A nanobody against a thioredoxin-like fold domain-containing protein

Target sequence: MENKIYMLSTQSCTRCPIVKSQLADKNVDVEYVDVEETPDIAVEHGIMSVPAIIDNRQGDDTVYKGQMECMQFVGTLG

Starting nanobody, numbered sequentially rather than by an antibody scheme: EVKLVESGGGLVQPGGSLRLSCAASGRTSAIKWTGWYRQTPGKQRDLVAGISRTGRLYYGDSVKGRFTISRDNTKNTVYLQMNSLKPEDTAVYYCAALLGGYYPSLFSLYWGQGTQVTVSS

Predicted complex (target, then binder):
């Protein structure tokens, strides 16, 4: 994985657009992952629901699961 | 809610071919993605190839041009055609299916039992 933020979603996820919208307002490098097309990252991190965020900016893979954790994380970004 | 049964593994010489099958039963209409992973002792599972419900294909760099994933929806079966096999392709190959959950925010991943592929002279 590269040193960036990964935003995990599916097309049917109704809460994912809220997280994506807030994340798009931040000046950070984000890779957006559709789990149904490329599930590898979700499988490797034991992630079974969306929205989810993996923060790998420092190579240490911090996982935020669900809308609440994801929004709190996004709130910490400048 | 889905059962995956792999078949087609075995012993083959370098340069040979094998065709793996992954037959799905149960709630097969909920499958959004099917793929093949492989695992060698002491290593994590690697995604080899995948096919989405919409037909989008993925191949790992080490297998591009040699492996072909395909799907027969009438048999609920996904195939991995493996050509030009090399000793480094030796692994246990697992079929995996990702199902959309009843709730939109959830998904489930189901695994088969694995089938051994050995490429050795």
């Amino acid at each position: 994985m590269e040193n960036k933020i990964y935003m995990l979603s599916t097309q049917s996820c109704t809460r994912c657009p809220i997280v994506k919208s807030q994340l798009a307002d931040k000046n950070v490098d984000v890779e957006y992952v559709d789990v149904e097309e490329t599930p590898d990252i979700a499988v490797e991190h034991g992630i079974m629901s969306v929205p989810a965020i993996i923060d790998n900016r420092q190579g240490d893979d911090t996982v935020y699961k669900g809308q609440m954790e994801c929004m709190q994380f996004v709130g910490t970004l400048g | 809610e889905v059962k995956l049964v792999e078949s087609g593994g075995g012993l083959v010489q370098p340069g040979g071919s094998l065709r793996l099958s992954c037959a799905a039963s149960g709630r097969t209409s909920a499958i959004k993605w099917t793929g093949w992973y492989r695992q060698t002792p002491g290593k994590q599972r690697d995604l080899v190839a995948g096919i989405s419900r919409t037909g989008r294909l993925y191949y790992g760099d080490s297998v591009k041009g040699r492996f072909t994933i395909s799907r027969d929806n009438t048999k609920n079966t996904v195939y991995l055609q493996m050509n030009s096999l090399k000793p480094e392709d030796t692994a246990v190959y697992y079929c995996a299916a990702l199902l959309g959950g009843y709730y939109p925010s959830l998904f489930s991943l189901y695994w088969g039992q694995g089938t051994q592929v050995t490429v050795s002279s």

All structures and outcomes described here were predicted by a model, and none was verified by measurement.

Variant 1. Lysine was put in place of Ser52, a CDR2 residue of the starting nanobody that lay against the target's Glu37 and hydrogen-bonded to it. The substitution was predicted to be very harmful. The model found no reliable binding pose, so new contacts could not be assessed. Although lysine complements glutamate in charge, it was probably too long for a spot where a short hydroxyl side chain already reached.

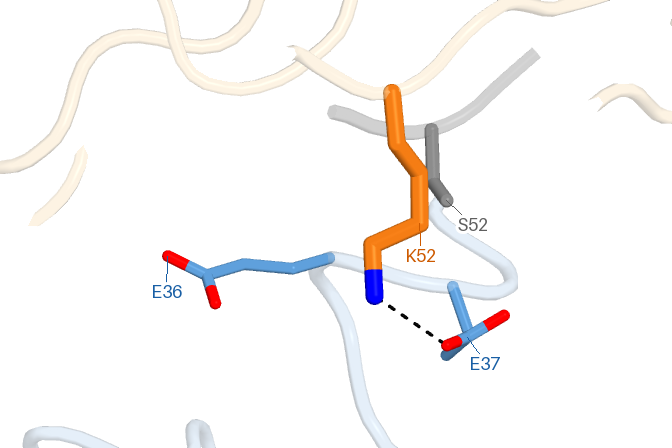
Lysine in place of Ser52 near target Glu36 and Glu37, with the old side chain gray, the new one orange and target residues blue. These views use one predicted model apiece and draw its polar contacts as dashes; the text goes by what most predictions agree on, which may be fewer bonds.

Variant 2. Threonine went in place of Leu106, which rested on the target's Ser49 from CDR3. This variant was more likely to bind, by the model, and became the template for further substitutions. Threonine kept the Ser49 contact, while the binder's Ser105 and Thr54 gained packing against target Val50 and Glu37, respectively. The smaller, more polar side chain may have suited the neighboring serine and let the loop settle closer.

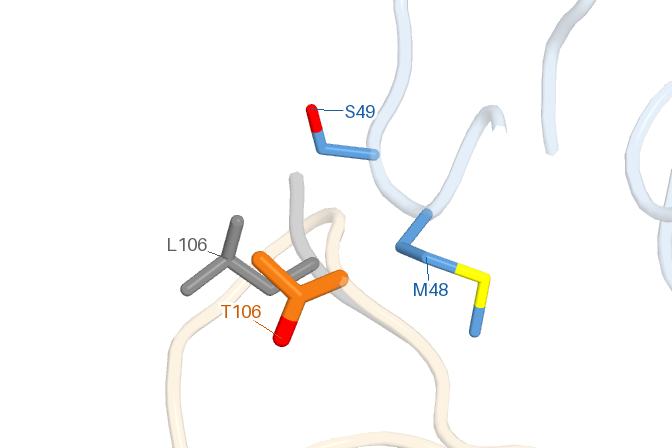
Threonine in place of Leu106, beside target Met48 and Ser49.

Variant 3. Three substitutions came together: serine in place of Arg53 and aspartate in place of Tyr58 in CDR2, and phenylalanine in place of Leu109 in CDR3. Only the leucine had touched the target consistently, at Val43. The set was predicted to be helpful, and all three entered the template. Phe109 covered both Pro39 and Val43 on a target helix, whereas Ser53 made no lasting contact and Asp58 only grazed target Thr38. The framework's Tyr37 and Trp111 also met the helix, though the binder's Leu98 left target Glu36. Broader hydrophobic coverage was a plausible cause, but no substitution could be credited individually.

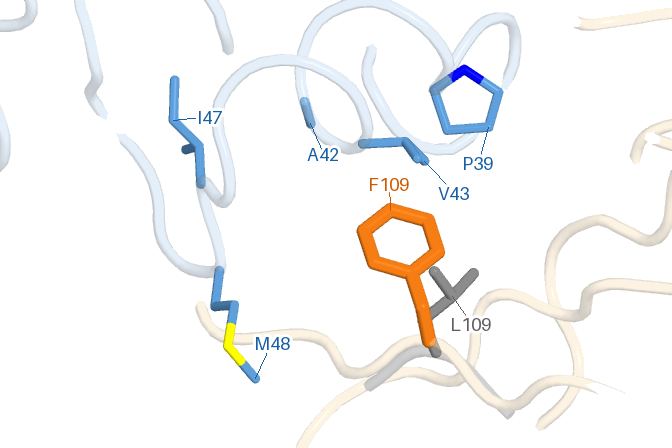
Phenylalanine in place of Leu109, with target Pro39, Ala42, Val43, Ile47 and Met48.

Variant 4. Isoleucine was tried in place of Trp33, the CDR1 residue that lay against the target's Pro39. By the model, this variant was far less likely to bind than the template. No dependable pose emerged. Aromatic rings pack well against proline, and a small branched side chain probably could not replace tryptophan's broad, flat face.

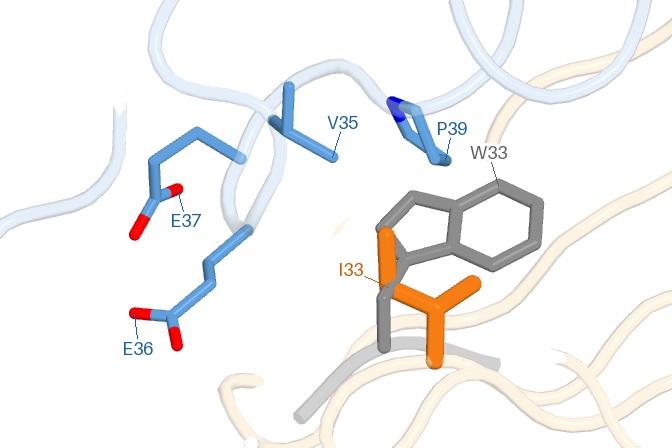
Isoleucine in place of Trp33, near target Val35, Glu36, Glu37 and Pro39.

Variant 5. This variant had threonine in place of Asp58, aspartate in place of Ser105 and isoleucine in place of Thr106. Ser105, in CDR3, had touched the target's Val50 and shared a backbone hydrogen bond with it. Asp58 had only brushed target Thr38, and Thr106 target Met48 and Ser49. The combination was predicted to be harmful. Asp105 added hydrogen bonds to target Thr14 and a salt bridge to Arg15, while the other two positions stayed peripheral. However, the binder's Tyr37, Arg56 and Phe107 each lost a packing contact. The new polar bonds may not have repaid those losses and the cost of stripping water from a charge.

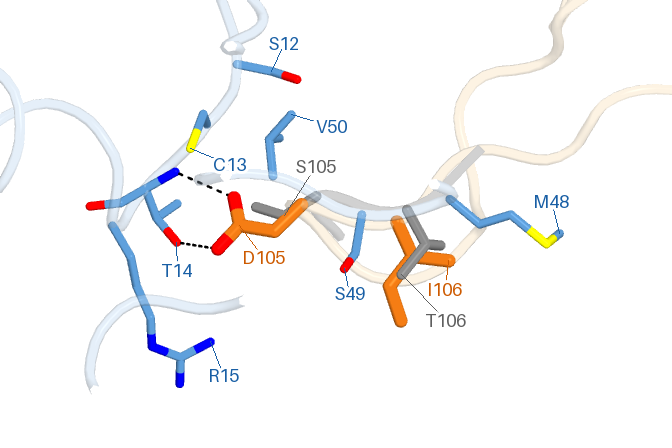
Aspartate in place of Ser105 and isoleucine in place of Thr106, with target Ser12 to Arg15 and Met48 to Val50.

Variant 6. Histidine went in place of Trp33, tyrosine in place of Ser105 and leucine in place of Thr106. On the target, the old residues had touched Pro39, Val50 and, faintly, Met48 and Ser49, respectively. The model made this variant much less likely to bind. His33 still met Pro39, Tyr105 kept the backbone bond to Val50 without the packing, and Leu106 lay on Ser49. The smaller ring at position 33 was one suspect, but the set also reversed the favorable substitution at 106, so the cause remained unresolved.

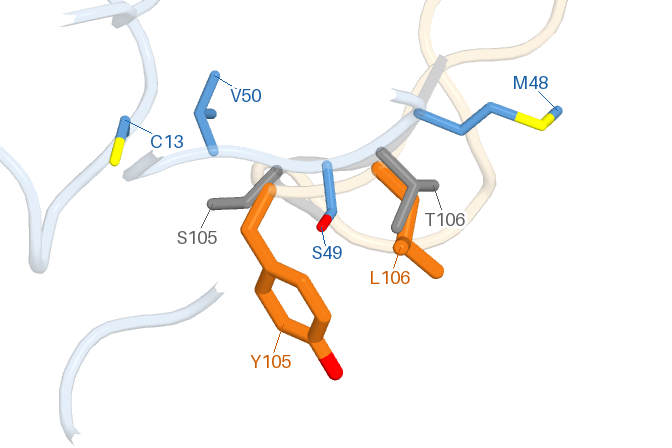
Tyrosine in place of Ser105 and leucine in place of Thr106, near target Cys13, Met48, Ser49 and Val50.

Variant 7. Leucine was put in place of Trp33, the binder's partner for target Pro39. The prediction was that this would be very harmful. As with isoleucine, the model could not place the nanobody with confidence. Hydrophobic character alone seemed insufficient here without the size and flatness of tryptophan.

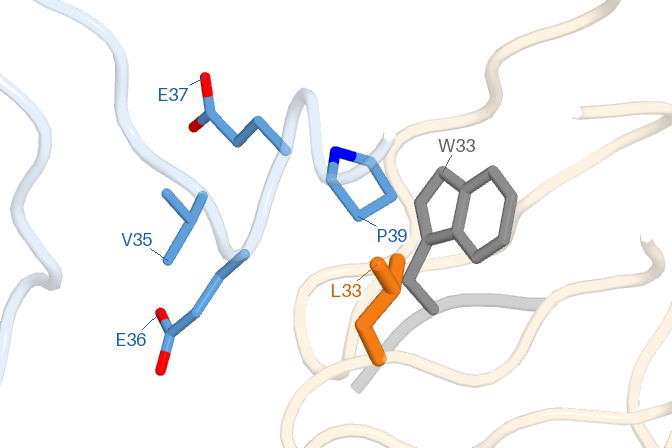
Leucine in place of Trp33, with target Val35, Glu36, Glu37 and Pro39.

Variant 8. Glycine went in place of Ser105, which had sat against the target's Val50 and paired with its backbone. The substitution was predicted to be helpful and was carried into the template. Gly105 preserved that pairing and used its backbone for another hydrogen bond, to target Ser12. The binder's Pro104 now touched Ser12 too, and its Phe107 reached target Thr10. Having no side chain, and more backbone freedom, probably let CDR3 fit closely against these target loops.

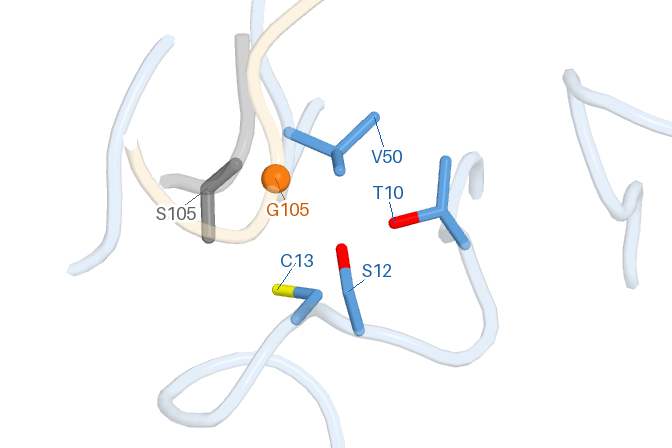
Glycine in place of Ser105, among target Thr10, Ser12, Cys13 and Val50.

Variant 9. Tyrosine was tried in place of Gly105, whose backbone bonded to the target's Ser12 and Val50. This left the nanobody less likely to bind, by the model. Tyr105 kept the Val50 bond, hydrogen-bonded to target Thr14 and leaned on Arg15. Yet the binder lost its contacts with Ser12, and its Phe107 withdrew from target Thr10 and Val50. The ring appeared to gain its own contacts at the expense of the loop's fit.

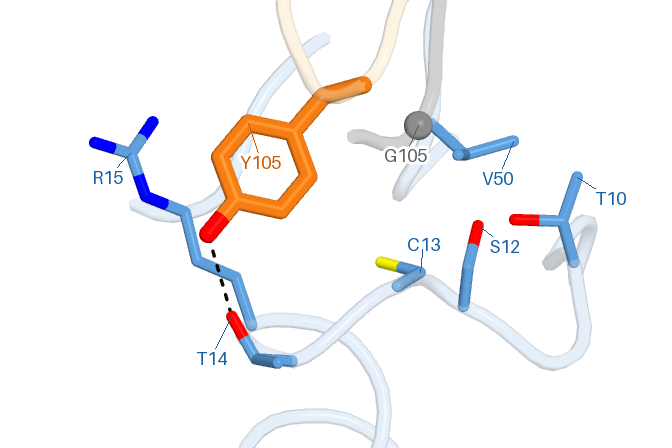
Tyrosine in place of Gly105, with target Thr10, Ser12 to Arg15 and Val50.

Variant 10. Serine went in place of Thr54, a CDR2 residue that both touched and hydrogen-bonded to the target's Glu37. The substitution was predicted to be harmless but no improvement, so the template kept threonine. Ser54 retained the hydrogen bond and gave up the packing, suggesting that the hydroxyl mattered more than the methyl group.

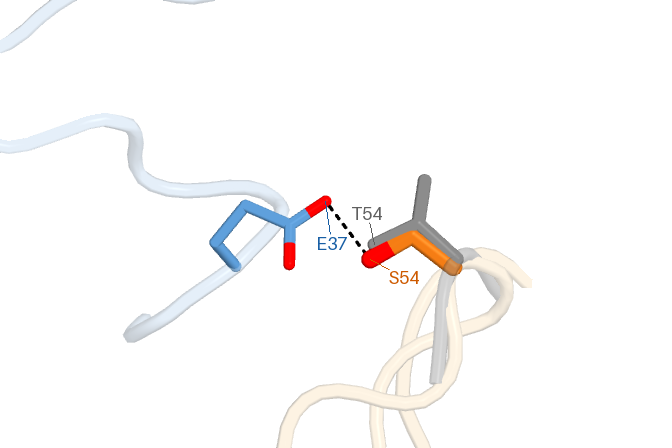
Serine in place of Thr54, beside target Glu37.

Variant 11. Leucine was put in place of Gly105, the backbone partner of target Ser12 and Val50. It was predicted to be harmful. Leu105 held the Val50 bond and contacted target Cys13 and Arg15, but the Ser12 bond disappeared, and the binder's Phe107 again lost target Thr10 and Val50. The resemblance to tyrosine pointed to bulk, or to the loss of glycine's flexibility, as the problem.

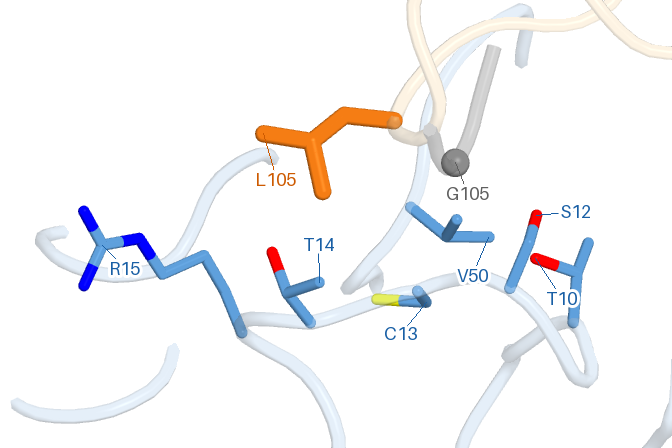
Leucine in place of Gly105, near target Thr10, Ser12 to Arg15 and Val50.

Variant 12. This variant combined leucine in place of Trp33, aspartate in place of Pro104 and tyrosine in place of Gly105. Trp33 had rested on target Pro39 and Pro104 on target Ser12, while Gly105 had bonded to Ser12 and Val50. By the model, the result was far less likely to bind, and it had no trustworthy pose. Leu33 alone had been similarly damaging and Tyr105 had also been unfavorable, so nothing could be concluded about Asp104.

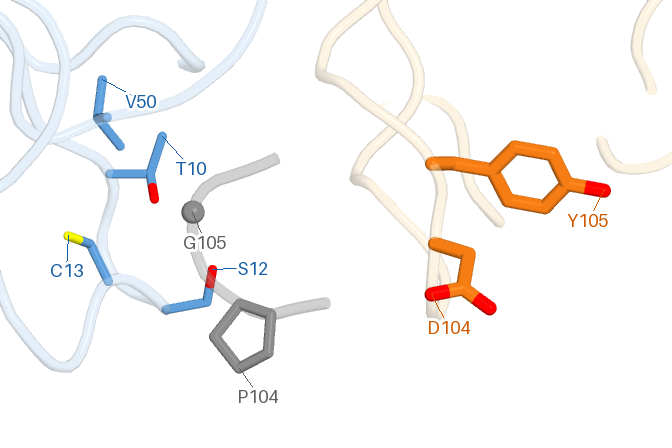
Tyrosine in place of Gly105 and aspartate in place of Pro104, laid onto the template's pose near target Thr10, Ser12, Cys13 and Val50.

Variant 13. Leucine went in place of Phe107, a CDR3 residue nestled among the target's Thr10, Val35, Ala42 and Ile47 through Val50, with a backbone hydrogen bond to Met48. The variant was about as likely to bind as the template, by the model, and was not adopted. Leu107 kept the backbone bond and most of the pocket, missing Thr10 and Ala42. The binder's Pro104 and Gly105 also let go of target Ser12, so those contacts seemed dispensable. A nonpolar side chain filling the pocket's core was apparently enough.

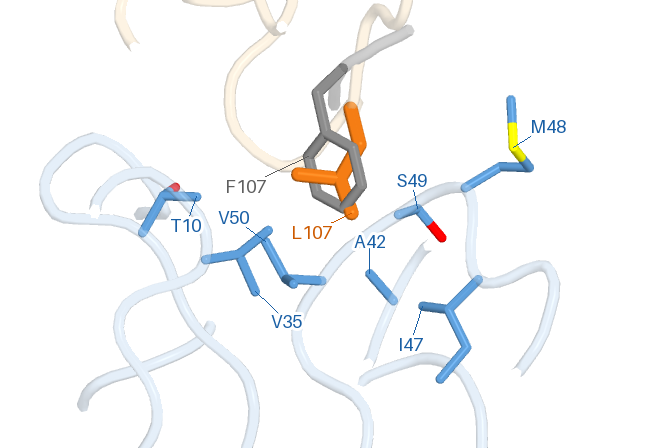
Leucine in place of Phe107, among target Thr10, Val35, Ala42 and Ile47 to Val50.

Variant 14. Histidine was tried in place of Phe109, which spanned Pro39 and Val43 on the target helix. This substitution was predicted to be very harmful. His109 touched only Val43, and the framework's Tyr37 lost its own contact with that valine. A smaller, more polar ring was probably a poor cover for this hydrophobic patch.

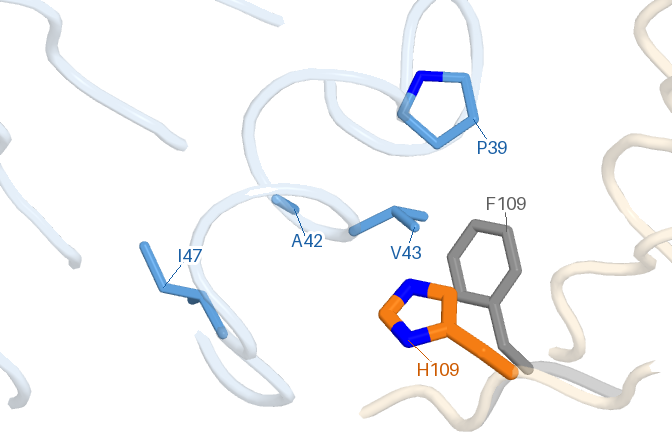
Histidine in place of Phe109, with target Pro39, Ala42, Val43 and Ile47.

Variant 15. Asparagine went in place of Lys32, leucine in place of Ser108 and tyrosine in place of Phe109. On the target, Lys32 had lain against Glu36, Ser108 had skimmed Met48, and Phe109 had covered Pro39 and Val43. Together the substitutions were predicted to be harmful. Asn32 added a hydrogen bond to Glu36, and Leu108 found no stable partner. Tyr109 exchanged Pro39 for Met48 and hydrogen-bonded to the backbone of target Ile47. Its hydroxyl may have drawn the ring off the proline, but its share of the outcome could not be separated.

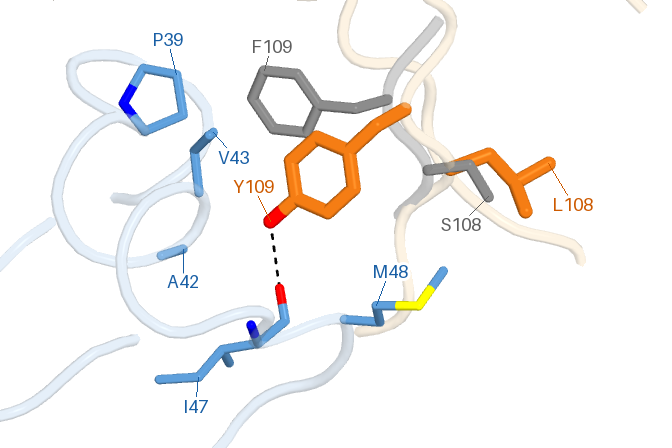
Tyrosine in place of Phe109 and leucine in place of Ser108, near target Pro39, Ala42, Val43, Ile47 and Met48.

Variant 16. Methionine was put in place of Phe107, the occupant of the target pocket around Val35 and Ile47 through Val50. It was predicted to be harmless, with no gain, and the template stayed unchanged. Met107 no longer reached target Thr10, Ala42 or Ile47, but it touched Val35, Met48, Ser49 and Val50 and kept the backbone bond to Met48. As with leucine, the pocket did not seem to require an aromatic ring.

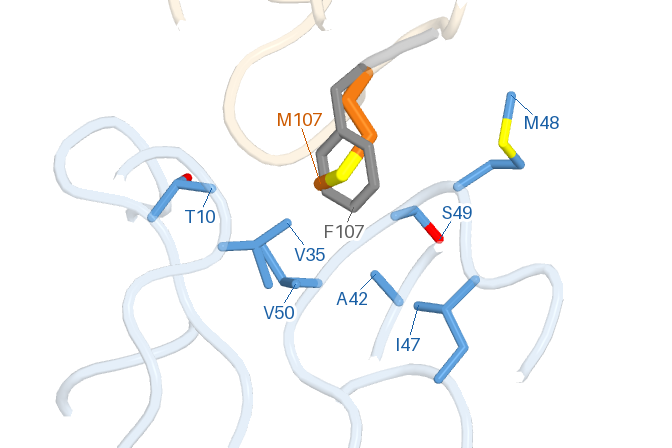
Methionine in place of Phe107, among target Thr10, Val35, Ala42 and Ile47 to Val50.

Variant 17. Arginine went in place of Lys32, the CDR1 residue alongside the target's Glu36. The model left binding about as likely as before, and the template retained lysine. Arg32 lay against the same glutamate, presumably because it offered a similarly long, positively charged side chain.

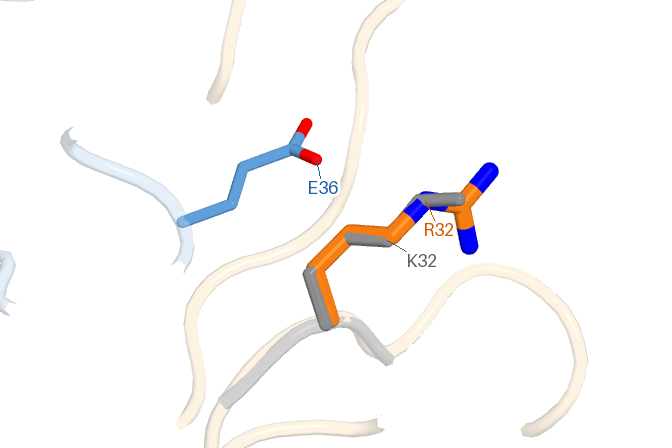
Arginine in place of Lys32, beside target Glu36.

Variant 18. Asparagine was tried on its own in place of Lys32, which rested on target Glu36. This variant was less likely to bind, by the model. Asn32 kept the contact and added a hydrogen bond, so the contacts did not explain the decline. Losing a positive charge beside an acidic stretch of the target was a likely reason, consistent with the tolerance of arginine. This substitution alone could have accounted for the outcome of variant 15.

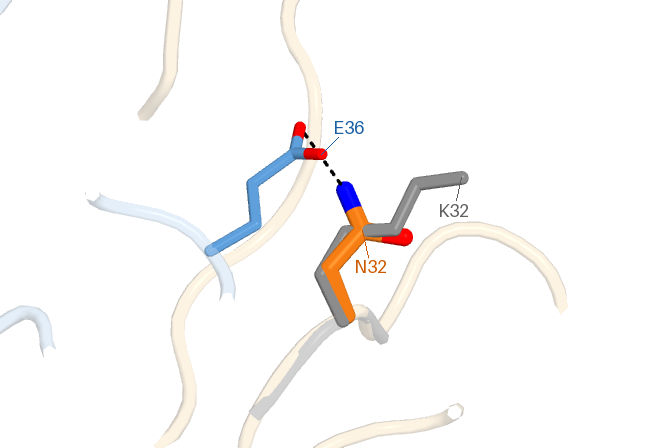
Asparagine in place of Lys32, beside target Glu36.

The best design was variant 8, which by the model was far more likely to bind than the starting nanobody and had a confidently predicted interface. It carried serine in place of Arg53, aspartate in place of Tyr58, glycine in place of Ser105, threonine in place of Leu106 and phenylalanine in place of Leu109.

Its sequence: EVKLVESGGGLVQPGGSLRLSCAASGRTSAIKWTGWYRQTPGKQRDLVAGISSTGRLDYGDSVKGRFTISRDNTKNTVYLQMNSLKPEDTAVYYCAALLGGYYPGTFSFYWGQGTQVTVSS

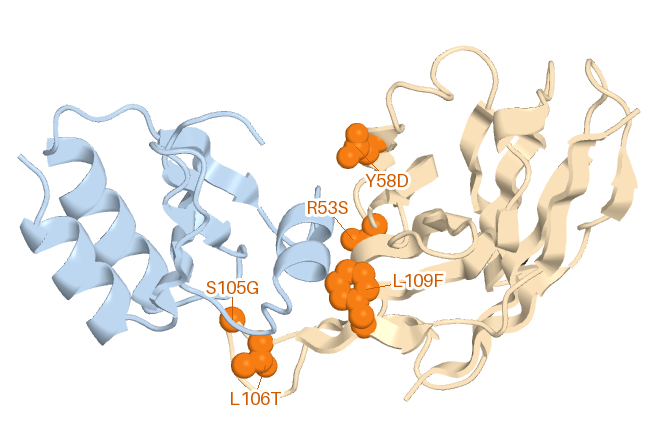
The whole final complex, with the target pale blue, the binder pale orange and the side chains that differ from the start as orange spheres.

Against the target helix, the predictions favored large hydrophobic rings: tryptophan at binder position 33 on Pro39, and phenylalanine at 109 across Pro39 and Val43, supported by the framework's Tyr37, Leu47 and Trp111. At the target's acidic loop, they favored lysine or arginine at binder position 32 beside Glu36, and short hydroxyl side chains at 52 and 54 for Glu37. In CDR3, they favored glycine at 105 and threonine at 106, with the loop's backbone bonded to target Met48 and Val50. Phenylalanine, leucine and methionine served about equally in the pocket filled by position 107.

The predictions disfavored leucine or isoleucine at binder position 33, lysine at 52, bulky side chains at 105, histidine at 109 and asparagine at 32. An added hydrogen bond or salt bridge was not in itself a sign of better predicted binding when it came with lost packing or the loss of a complementary charge.